Researcher: The target is a putative transcriptional regulator from Lactobacillus, possibly a single domain of it: MKNRIKELRLKNHLTLRRLGKELDMYDSRISQYETGKRQPNIETWQKLADYFNVSVPYLQGFININIPNNFKFNSKKDAIDCIEKIMKALDISKEDLEKSIKDEKQD

The starting antibody Fv, numbered sequentially along each chain, is: VH: QVQLVQSGAEVKKPGASVKVSCKAFGYTFTSHYIHWVRQAPGQGLEWVGWIYPDDGETNYAQKFQGRVTMTRDTSISTAYMELSRLRSDDTAVYYCARFLIKLYALDIWGQGTMVTVSS VL: DIQMTQSPSSVSASVGDRVTIACRASESIDDNLNWYQQRPGKAPQLLIYAASNLHSGVPSRFSGSGSGTDFTLTINSLQPEDFATYYCQQDHEFPLTFGGGTKLEIK

Modeller: All structures and binding effects here are inferred by computation, not observed.

Researcher: What does heavy Y33F/Y52R/E57P do?

Modeller: It ranks lower than the start, which remains the incumbent. Heavy Tyr33 normally hydrogen-bonds to the backbone of target Tyr26, heavy Tyr52 rests against target Arg29, and heavy Glu57 forms salt bridges with target Arg29 and Arg38. The variant has no reliable pose, but losing the hydroxyl and making this region more positive could both hurt.

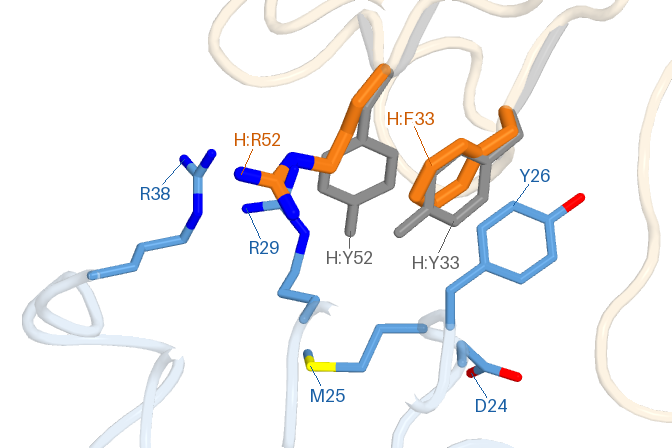
Heavy Y33F/Y52R laid onto the incumbent's pose near target Tyr26 and Arg29, with old side chains gray, new ones orange and target residues blue. In every panel, a dashed line is a polar contact in that particular model; some don't hold up in repeat predictions, and the text doesn't count them.

Researcher: And light D30S/N32D/D91N?

Modeller: It ranks about the same, so the incumbent stays. The salt bridge to target Arg17 moves from light position 91 to 32, plausibly an even trade. Light position 30 makes no lasting contact either way.

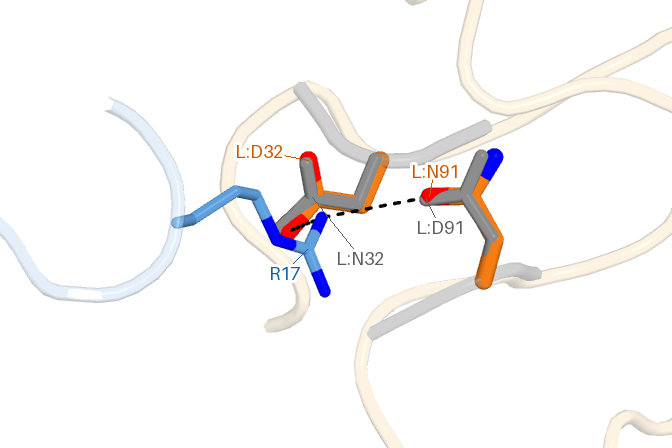
Light N32D/D91N beside target Arg17.

Researcher: What about heavy W50M with light H92D?

Modeller: The pair is predicted to be harmless, but is not kept. Heavy Trp50 lies against target Tyr26, while light His92 only grazes target Arg17. The new placement is uncertain, so contacts cannot explain the tolerance.

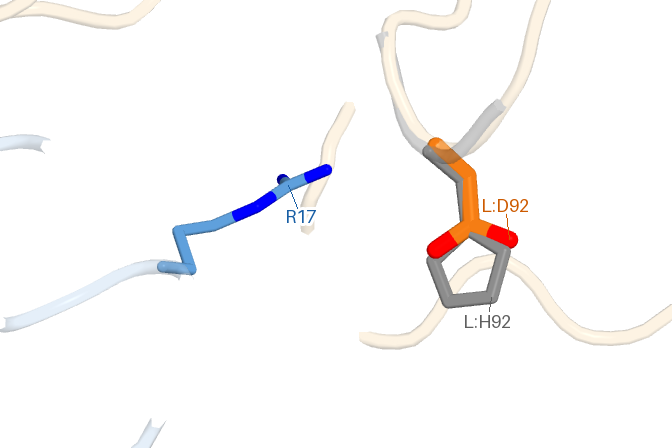
Light H92D beside target Arg17.

Researcher: How does heavy I101V with light D91N fare?

Modeller: It ranks higher and becomes the incumbent. In CDR-H3, the smaller heavy Val101 still touches target Lys21, Asp24 and Met25, but leaves Tyr26. Light Asn91 keeps the backbone hydrogen bond to target Arg17 and replaces the salt bridge with a hydrogen bond. Elsewhere, heavy Asp54 bonds to target Asn41 and heavy Glu57 settles against target Arg29. The fit may have adjusted, though neither mutation can be credited alone.

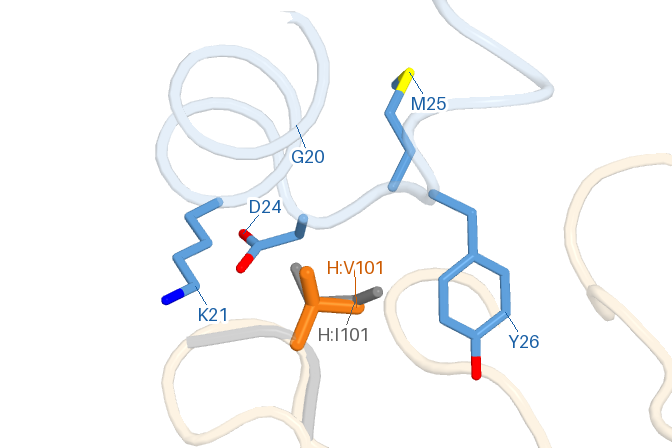
Heavy I101V among target Lys21, Asp24, Met25 and Tyr26.

Researcher: What follows from heavy S31L with light F94M?

Modeller: The predicted effect is negative. Heavy position 31 still only brushes target Asp24, and light Met94 meets target Tyr26 as phenylalanine did. These contacts show no clear cause, although a flexible chain may support that tyrosine less well than a ring.

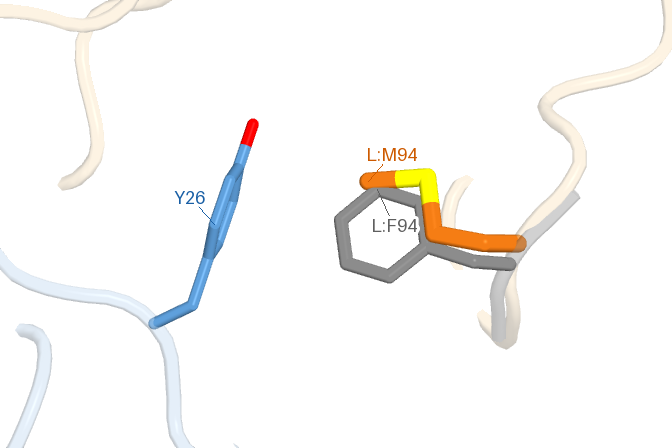
Light F94M beside target Tyr26.

Researcher: And heavy E57W/F99V with light F94Y?

Modeller: This ranks far lower, with no dependable pose. Tryptophan cannot reproduce the salt bridges from heavy Glu57 to target Arg29 and Arg38. Heavy Phe99 and light Phe94, both against target Tyr26, change too, so the cause is unresolved.

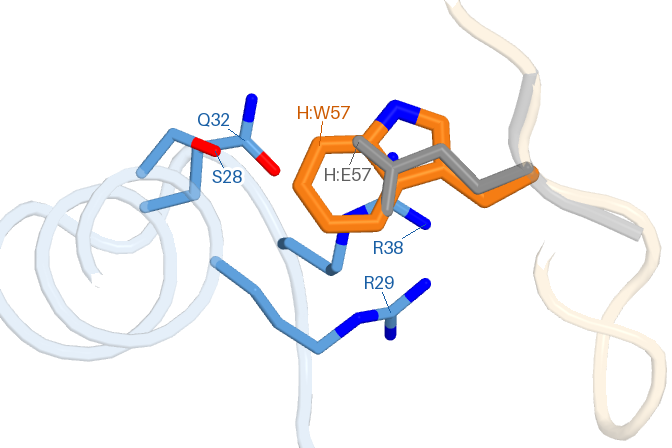
Heavy E57W laid onto the incumbent's pose near target Arg29 and Arg38.

Researcher: What does heavy Y33F/Y104H give?

Modeller: It is predicted to bind far worse. Heavy Tyr33 loses the hydroxyl available to the target Tyr26 backbone, and heavy Tyr104, which spans target Arg17, Lys21 and Tyr26, becomes a smaller, more polar ring. Either could matter, but the new contacts are uncertain.

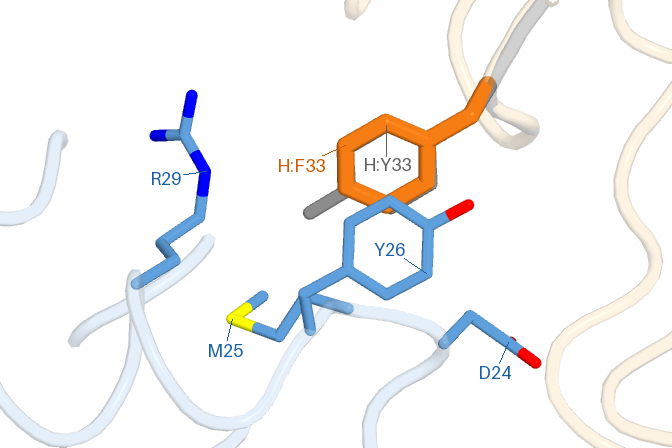
Heavy Y33F overlaid on the incumbent's pose near target Met25 and Tyr26.

Researcher: How about heavy Y52R/F99N with light N91G?

Modeller: The predicted effect is strongly negative, and no clear pose emerges. Arginine replacing heavy Tyr52 may repel target Arg29. The variant also removes the heavy Phe99 ring from target Tyr26 and the light Asn91 side chain from target Arg17.

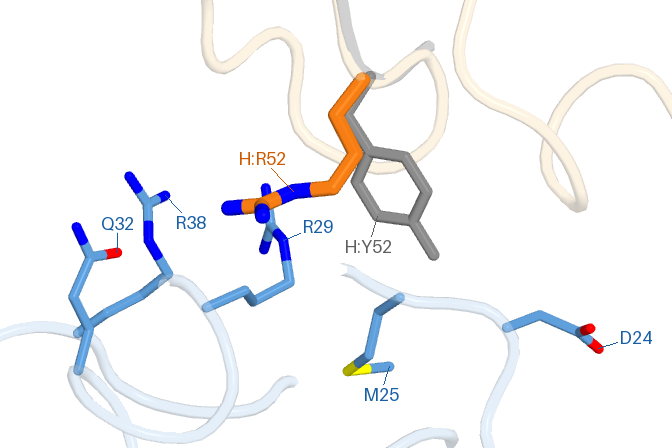
Heavy Y52R overlaid on the incumbent's pose near target Arg29 and Arg38.

Researcher: And heavy F99L/A105G with light N32E?

Modeller: This is predicted to bind better and becomes the incumbent. Where light Asn32 hydrogen-bonded to target Arg17, the longer, charged glutamate lies against it and forms a salt bridge. Heavy Leu99 maintains contact with target Tyr26, heavy position 105 has no steady contact before or after, and heavy Glu57 loses its packing against target Arg29. The new charge pair may help, but is not tested alone.

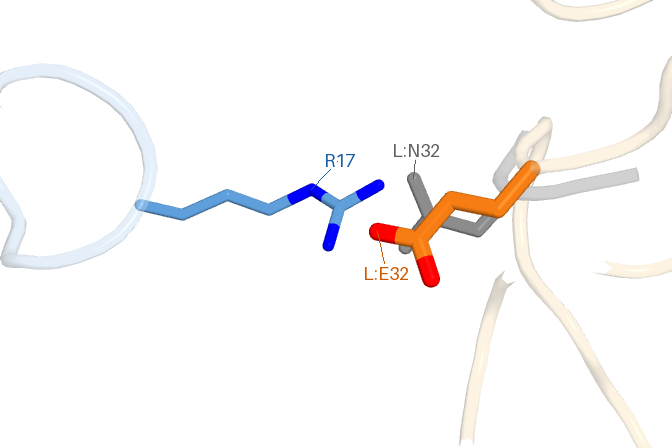
Light N32E beside target Arg17.

Researcher: What happens with heavy K102E/Y104A and light F94N?

Modeller: The variant ranks far lower and cannot be placed reliably. Heavy Lys102 only skims target Lys21 and Asp24, so the likelier cause is stripping the heavy Tyr104 and light Phe94 rings from around target Tyr26.

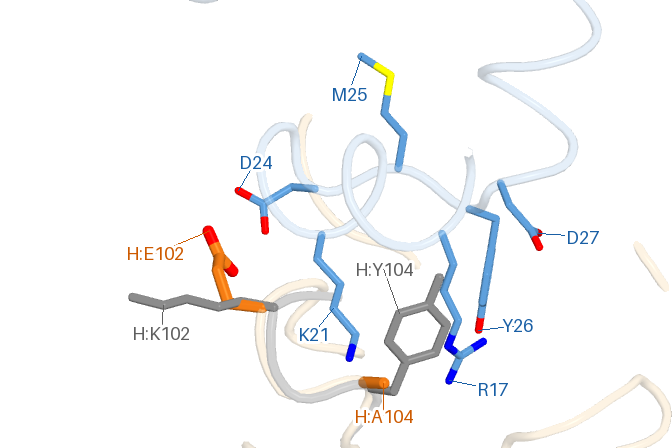
Heavy K102E/Y104A laid onto the incumbent's pose near target Arg17, Lys21, Asp24 and Tyr26.

Researcher: What about heavy Y33I/Y104H?

Modeller: It is predicted to be very harmful. Isoleucine lacks the ring and hydroxyl that heavy Tyr33 presents to target Met25 and Tyr26, and histidine may cover less surface than heavy Tyr104. The pose is unresolved, and with both tyrosines again changing together, their roles cannot be separated.

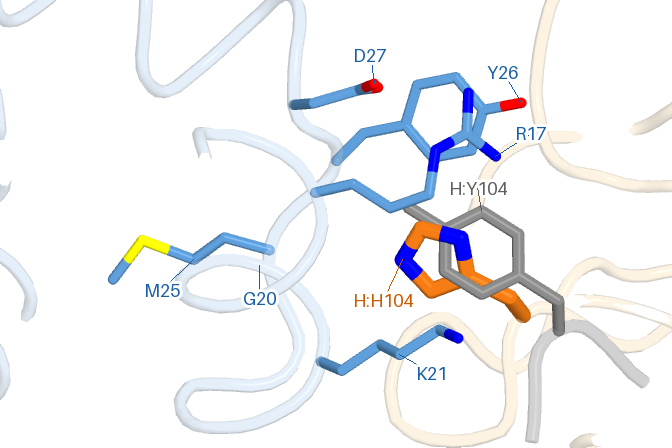
Heavy Y104H near target Arg17, Lys21 and Tyr26.

Researcher: And heavy H35P with light N91D?

Modeller: That ranks far lower, without a trustworthy pose. Heavy His35 touches and hydrogen-bonds to target Tyr26; proline would forfeit that bond and could distort the backbone. It is the stronger suspect, since light Asp91 pairs with target Arg17 in the starting design.

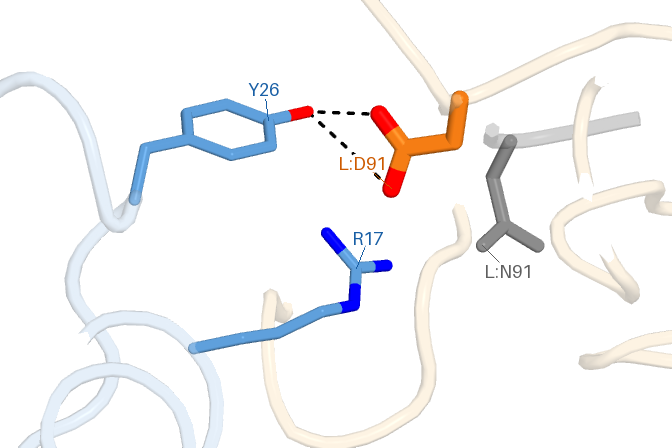
Light N91D with target Arg17 and Tyr26.

Researcher: How does heavy D55N/Y104L with light F94L compare?

Modeller: Predicted binding is far worse. Neutralizing heavy Asp55 removes its salt bridges to target Arg29 and Arg38, while leucines replace the heavy Tyr104 and light Phe94 rings beside target Tyr26. Both charge pairing and shape may suffer, though the new arrangement is unclear.

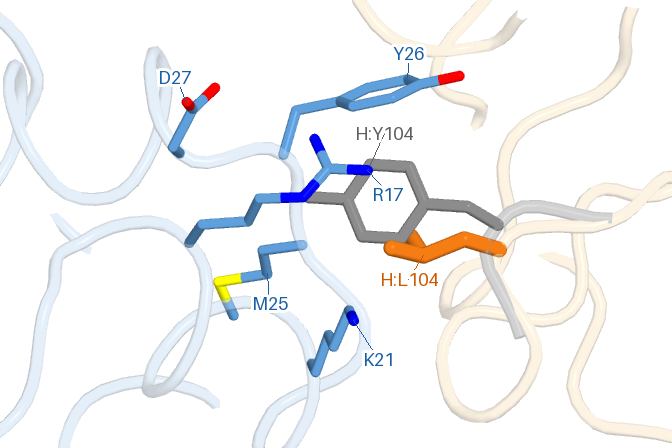
Heavy Y104L overlaid on the incumbent's pose near target Arg17, Lys21 and Tyr26.

Researcher: What of heavy Y52N/E57N with light H92Y?

Modeller: The predicted effect is strongly negative, with the pose in doubt. Light His92 has no stable contact in the incumbent, which points toward losing the heavy Tyr52 ring against target Arg29 and the heavy Glu57 charge beside target Arg29 and Arg38.

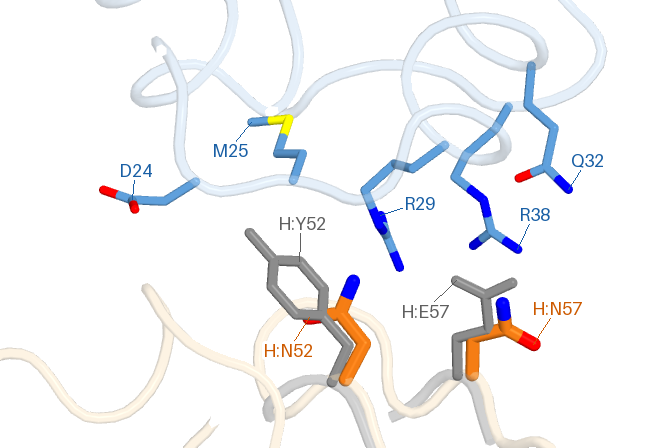
Heavy Y52N/E57N laid onto the incumbent's pose near target Arg29 and Arg38.

Researcher: And heavy L99V with light E32N/F94W?

Modeller: It ranks far higher and becomes the incumbent. Light Trp94 sets a larger ring against target Tyr26, while heavy Val99 hardly reaches it. Light Asn32 returns from a salt bridge to a hydrogen bond with target Arg17. Heavy His32 and the heavy Val101 backbone gain hydrogen bonds to target Asp24, and that valine regains contact with target Tyr26. Redistributing bulk around the tyrosine may seat the loops better, but no mutation is isolated. Heavy Val99 also appears in a far lower-ranked variant, so its companions seem to matter.

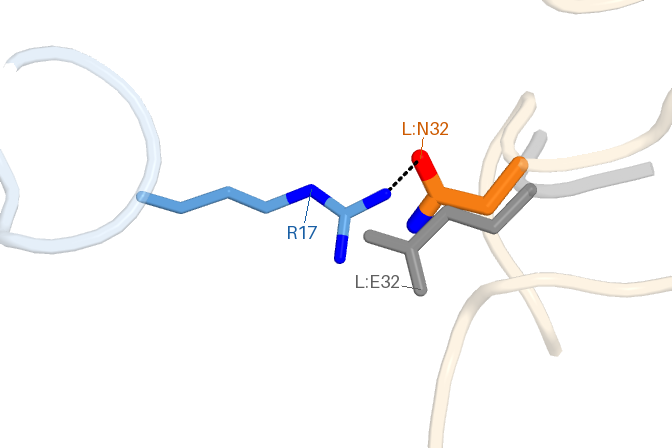
Light E32N beside target Arg17.

Researcher: Which design is best overall?

Modeller: That last variant, which ranks far above the start and carries heavy F99V/I101V/A105G and light D91N/F94W: VH: QVQLVQSGAEVKKPGASVKVSCKAFGYTFTSHYIHWVRQAPGQGLEWVGWIYPDDGETNYAQKFQGRVTMTRDTSISTAYMELSRLRSDDTAVYYCARVLVKLYGLDIWGQGTMVTVSS VL: DIQMTQSPSSVSASVGDRVTIACRASESIDDNLNWYQQRPGKAPQLLIYAASNLHSGVPSRFSGSGSGTDFTLTINSLQPEDFATYYCQQNHEWPLTFGGGTKLEIK

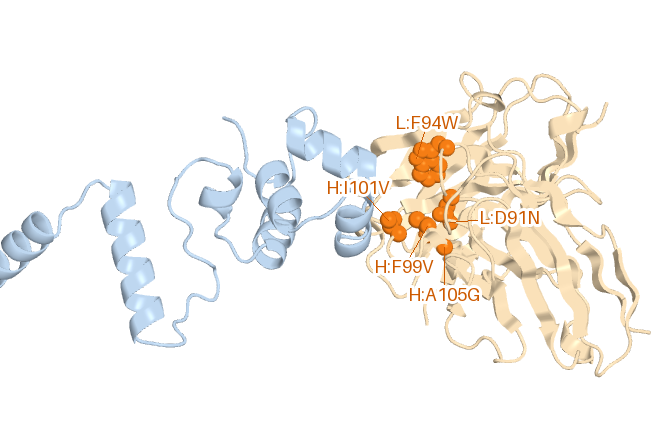
The whole final complex, with the target pale blue, the binder pale orange and side chains that differ from the start as orange spheres.

Researcher: What does this target want from a binder?

Modeller: The predictions favor a largely aromatic enclosure for target Tyr26: heavy Tyr33 and Tyr104, light Trp94, and a hydrogen bond from heavy His35. Smaller hydrophobic residues fit at heavy positions 99 and 101, alongside hydrogen bonds to target Asp24, and heavy position 50 appears to tolerate methionine.

At target Arg29 and Arg38, they favor acidic heavy Asp55 and Glu57, supported by the heavy Tyr52 ring. Target Arg17 takes polar partners at light positions 32 and 91, where neutral asparagines suffice.

They argue against replacing those tyrosines or acids, adding positive charge at heavy position 52, placing proline at heavy position 35, or losing the ring at light position 94. Every variant combines mutations, so each preference remains an inference.